# A nanobody against a UPF0235 protein

An arginine stands on a helix of the target, the UPF0235 protein DCQ77_11960 from Betaproteobacteria, facing CDR3 of the starting nanobody. Nearby, CDR1 and CDR2 meet a surface formed largely by helices. Nothing here is measured: the structures and the binding outcomes are all predictions.

Target sequence: MQFEPEQARILLYVQPGASSSEIVGLHDGALKLRVAAAAVDGKANTMVCHLIADAFALPRRCVKITVGAKSRRKTIIITPLDGEAAQKLEEMGKRYDKSS

Starting nanobody: QVQLQESGGGLVQAGGSLRLSCAASGNIRIIITTGWYRQAPGKEREFVAAISNLDFTNYADSVKGRFTISRDNAKNTVYLQMNSLKPEDTAVYYCASNQGDYWGQGTQVTVSS

Numbering is sequential along each chain, with no antibody scheme. All mutations are in the nanobody, and each mutant is made from and compared with the reference, the best design so far.

## Around target D54 and F56

Q: T33 in CDR1 rests against target D54. What does T33->A do?

A: Predicted binding is improved, and this mutant becomes the reference. A33 still touches D54, so the contacts do not explain the gain, though a smaller side chain may fit more easily.

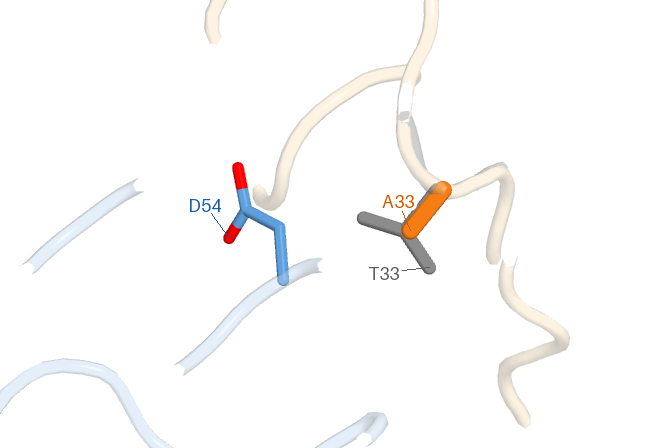
T33->A beside target D54, with the old side chain gray, the new one orange and target residues blue. These views use one predicted model apiece and draw its polar contacts as dashes; some don't hold up in repeat predictions, and the text doesn't count them.

Q: Q99 in CDR3 hydrogen-bonds to target D54 and the backbone of L58 and R60, and lies against R60. How does Q99->Y fare?

A: It is predicted to bind much more weakly, and no reliable binding arrangement emerges. A rigid ring probably cannot reproduce the hydrogen bonds of glutamine's flexible amide.

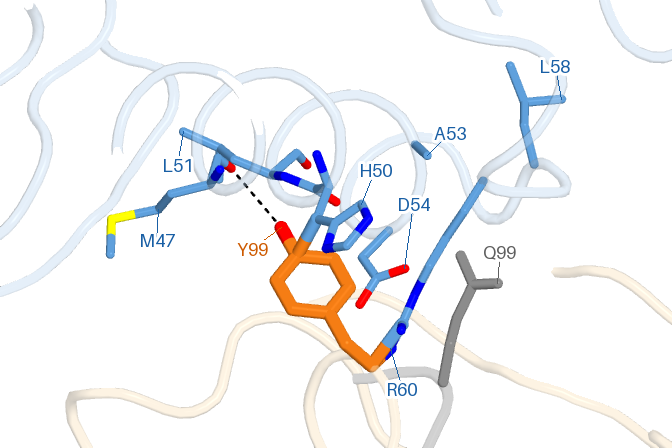
Q99->Y near target D54, L58 and R60.

Q: The nanobody's F56, in CDR2, lies against target F56, K88, E91, M92 and R95. What follows from F56->V?

A: Predicted binding is reduced. V56 touches target F56, A57 and M92, and nanobody L54 picks up target A55, but packing on K88, E91 and R95 is gone. Valine seems too short to cover those long side chains.

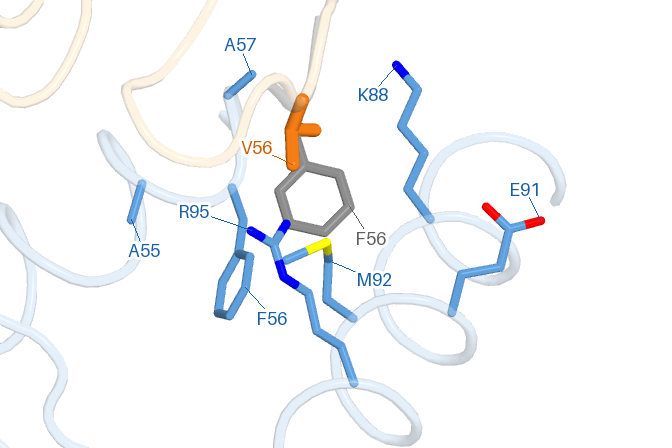
F56->V among target F56, K88, E91, M92 and R95.

Q: Q99 still links target D54, L58 and R60. What about Q99->F?

A: Predicted binding is sharply reduced, again without a dependable model of the complex. Rings fare badly with or without a hydroxyl, suggesting that this spot needs a slimmer polar side chain.

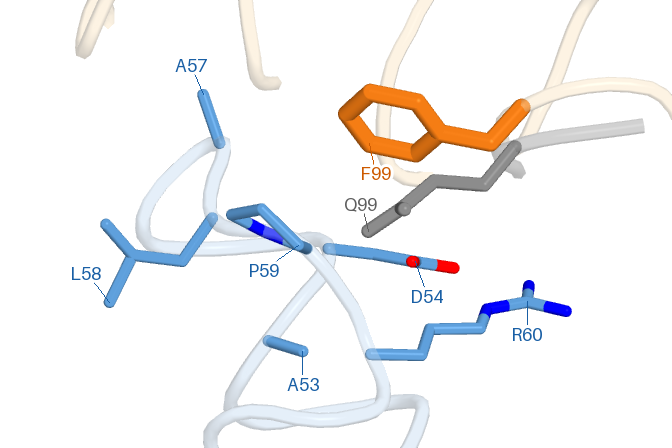
Q99->F near target D54, L58 and R60.

## CDR1 and CDR2 along the helix

Q: N58 in CDR2 touches target A57 and hydrogen-bonds to its backbone. What is the effect of N58->A?

A: The mutant is predicted to bind more tightly and is the new reference. A58 keeps the contact with A57 without the hydrogen bond. Perhaps that bond did not repay the cost of stripping water from the amide.

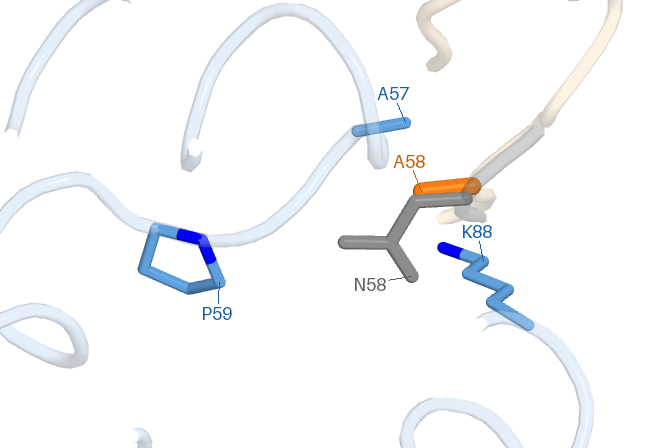
N58->A beside target A57, P59 and K88.

Q: A33 touches target D54, and A58 touches target A57. What happens with A33->Y and A58->N together?

A: Predicted binding is reduced. Y33 spans D54 and A57, while N58 only grazes target A57 and K88. The ring may crowd this area, but the pair cannot show which mutation is responsible.

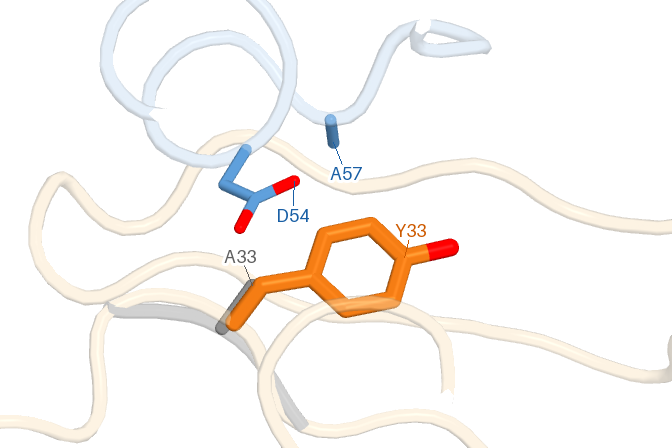
A33->Y beside target D54 and A57.

Q: What if A33->Y, at the contact with target D54, is made alone?

A: This mutant is predicted to bind far more weakly. Y33 again reaches D54 and A57, but the nanobody shifts and Q99 loses its bond to the target R60 backbone. The ring is likely too bulky. The loss was smaller alongside N58, so the two positions appear to influence each other.

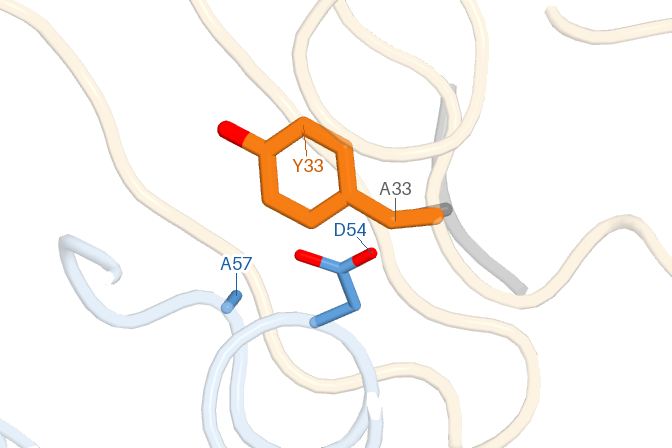
A33->Y, as a single mutation, with target D54 and A57.

Q: A33 meets target D54, while L54 in CDR2 touches target A55 and M92 and makes a backbone hydrogen bond with R95. How do A33->S and L54->Y fare together?

A: Predicted binding is improved, and both mutations enter the reference. S33 stays against D54. Y54 keeps leucine's contacts and extends to target I23, packing on it and hydrogen-bonding to its backbone, while Q99 loses its bond to the target R60 backbone. The added reach is a plausible reason, although neither mutation is tested alone.

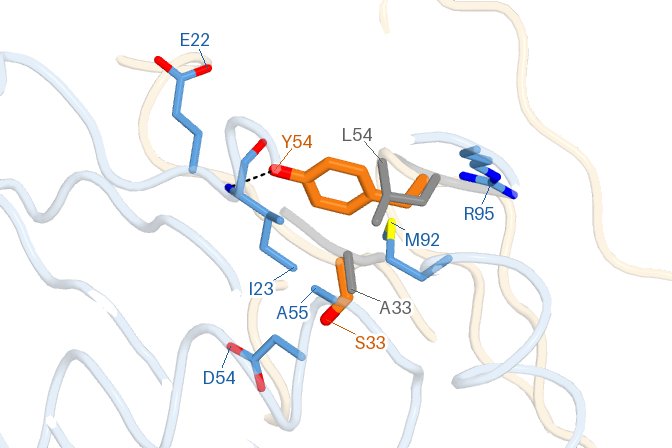
L54->Y and A33->S with target I23, D54, A55, M92 and R95.

Q: I32 in CDR1 sits against target L51, D54 and A55. What does I32->Y bring?

A: The mutant is predicted to bind more weakly. Y32 keeps L51, touches target S21 and bonds to its backbone, and Q99 regains its bond to the target R60 backbone. Y32 leaves D54 and A55, however, and that packing on the helix seems to be worth more.

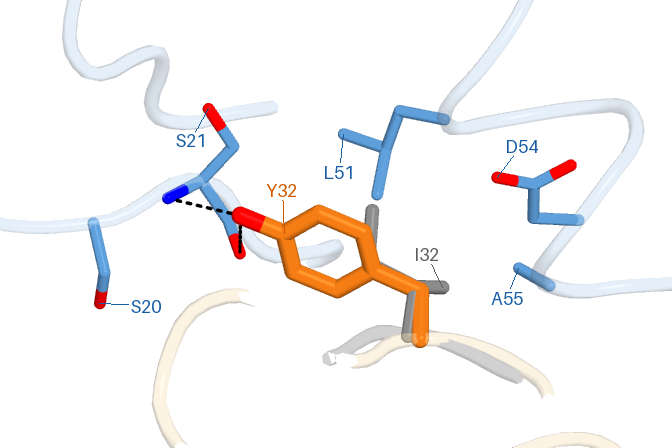
I32->Y among target S21, L51, D54 and A55.

## The R60 region and CDR2

Q: N98 in CDR3 hydrogen-bonds through its backbone to target R60. What is the result of N98->K?

A: Predicted binding is greatly reduced. K98 puts a positive charge near R60, Q99 loses its bond to target L58 and its packing on R60, and the salt bridge from nanobody D101 to R60 disappears. Repulsion probably unsettles the whole loop.

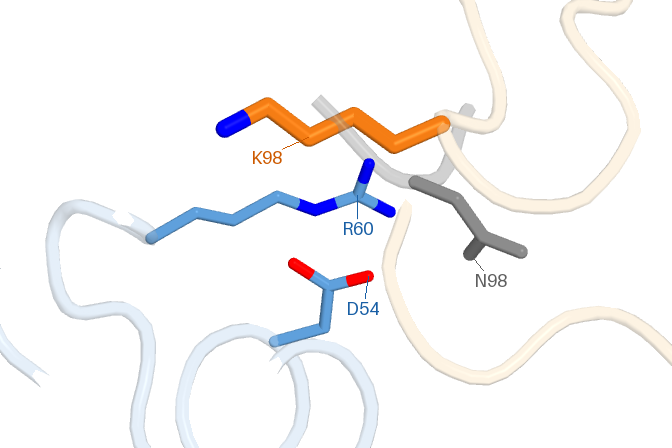
N98->K near target D54 and R60.

Q: S52 in CDR2 touches target A55 and hydrogen-bonds to its backbone. How does S52->Y turn out?

A: It is predicted to bind far more weakly, and its placement on the target is uncertain. Serine sits close to the target's main chain, where there is probably no room for a ring.

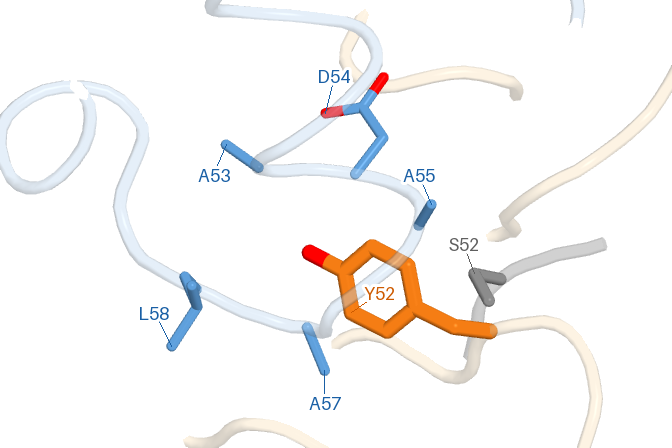
S52->Y near target D54, A55 and A57.

Q: N98 makes a backbone bond to target R60, and D101 forms a salt bridge with it. What comes of N98->E with D101->W?

A: Predicted binding is much reduced. E98 lies near the likewise negative target D54, and W101 finds no lasting contact. Repulsion and the lost salt bridge could each contribute.

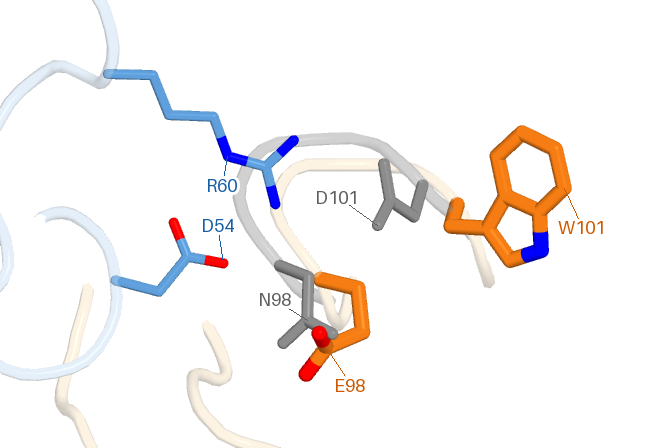
N98->E and D101->W near target D54 and R60.

Q: Y54 contacts target I23, A55, M92 and R95, and N98 bonds to target R60. What about Y54->R with N98->D?

A: The pair is predicted to bind much more weakly, with no trustworthy structure to inspect. Arginine near target R95 and aspartate near target D54 might both be repelled, but their effects cannot be separated.

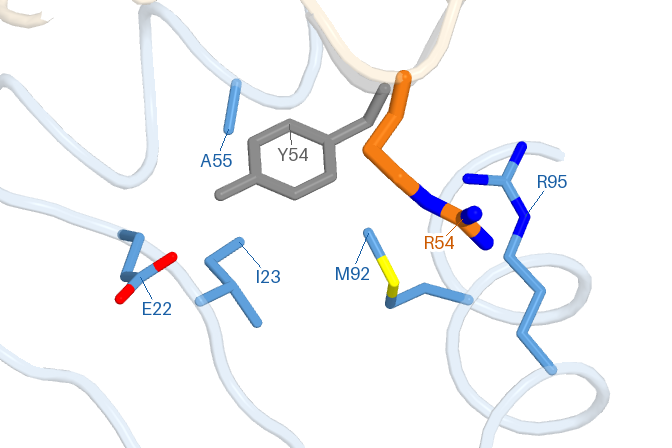
Y54->R, laid onto the reference's pose, near target I23, A55, M92 and R95.

## Across the CDR1 and CDR2 contacts

Q: S33 touches target D54, and Y54 spans target I23, A55, M92 and R95. What do S33->R and Y54->L do together?

A: Predicted binding is reduced. R33 touches D54 and bonds to the target L58 backbone, but forms no salt bridge. L54 retains only its backbone bond with R95. Lost packing at position 54 or extra bulk at 33 could be the cause.

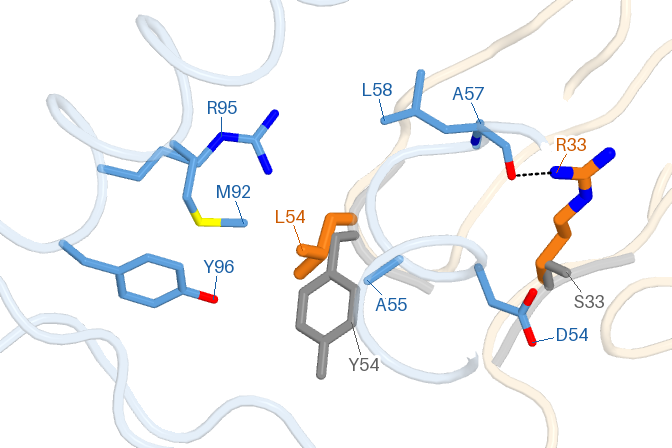
Y54->L and S33->R with target D54, A55, L58, M92 and R95.

Q: A58 rests on target A57. How does A58->P compare?

A: It is predicted to bind far more weakly. P58 still touches A57, but its neighbours rearrange. Nanobody D55 gains a backbone bond to target K88, and Y54 loses its bond to target R95. Nanobody F56 trades target E91 and R95 for L89. Proline's constrained backbone likely distorts CDR2.

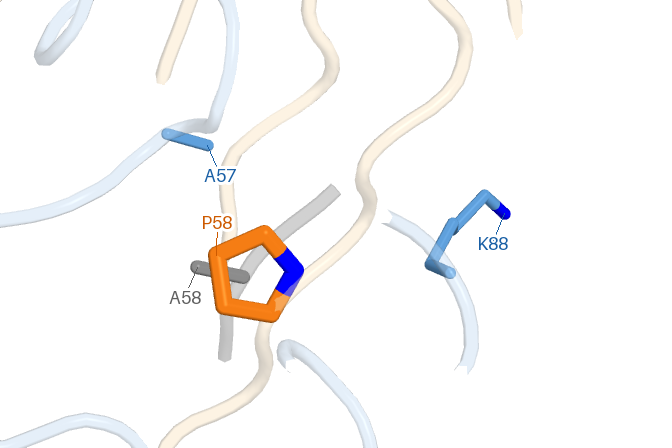
A58->P beside target A57 and K88.

Q: I32 covers target L51, D54 and A55, and the N98 backbone bonds to target R60. What follows from I32->H with N98->S?

A: Predicted binding is reduced. S98 preserves the backbone bond, and Q99 regains its own to the R60 backbone. H32 touches target S21 and L51 but leaves D54 and A55, as tyrosine did. That parallel points to position 32 without proving it.

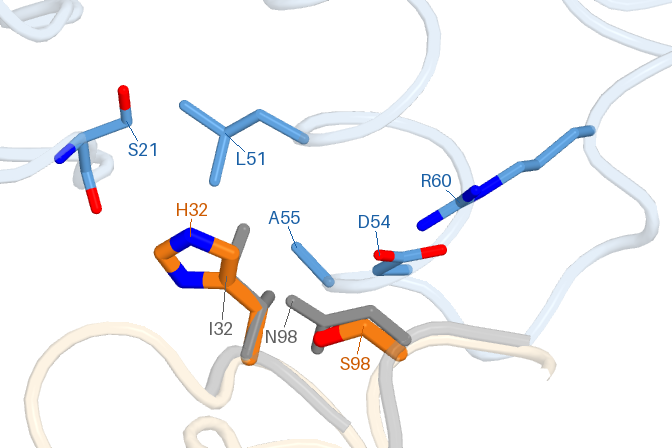
I32->H and N98->S with target S21, L51, D54, A55 and R60.

Q: Y54 meets target I23, A55, M92 and R95, while nanobody F56 covers target F56, K88, E91, M92 and R95. How do Y54->S and F56->W fare?

A: The mutant is predicted to bind much more weakly. W56 touches the same residues as phenylalanine, whereas S54 keeps only the backbone bond with R95. Losing tyrosine's contacts is the likelier cause, though tryptophan may also fit poorly.

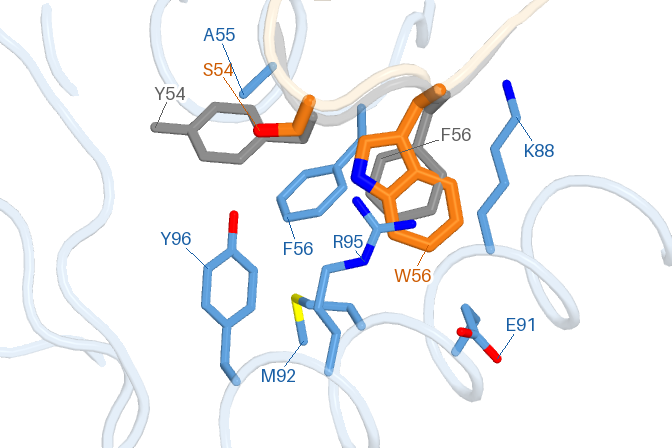
F56->W and Y54->S with target A55, F56, K88, E91, M92 and R95.

## The whole interface

The best design carries T33->S (by way of alanine), L54->Y and N58->A. It is predicted to bind far more tightly than the starting nanobody, and its interface is modelled with confidence.

Final nanobody: QVQLQESGGGLVQAGGSLRLSCAASGNIRIIISTGWYRQAPGKEREFVAAISNYDFTAYADSVKGRFTISRDNAKNTVYLQMNSLKPEDTAVYYCASNQGDYWGQGTQVTVSS

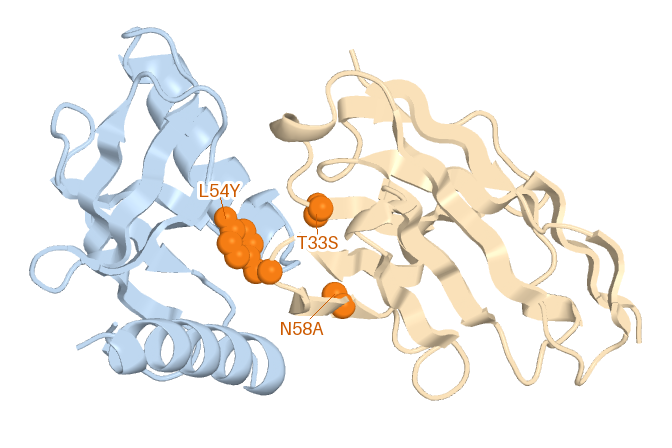
The final complex, with the target pale blue, the nanobody pale orange and side chains that differ from the start as orange spheres.

The predictions favor aromatic side chains at two CDR2 positions: phenylalanine at 56, spread over target F56, K88, E91, M92 and R95, and tyrosine at 54, reaching target I23. The evidence for tyrosine comes only from paired mutations.

Along the target's L51 to A57 stretch, they favor compact residues: isoleucine at nanobody position 32, alanine or serine at 33, serine at 52 and alanine at 58. Around target R60, they favor a neutral residue such as asparagine at 98, glutamine's hydrogen bonds at 99 and the salt bridge from D101.

The changes to avoid, by these predictions, are rings at nanobody positions 32, 33, 52 and 99, a shorter side chain at 54 or 56, and proline at 58. Either charge at 98 also looks risky, since it lies near both target D54 and R60.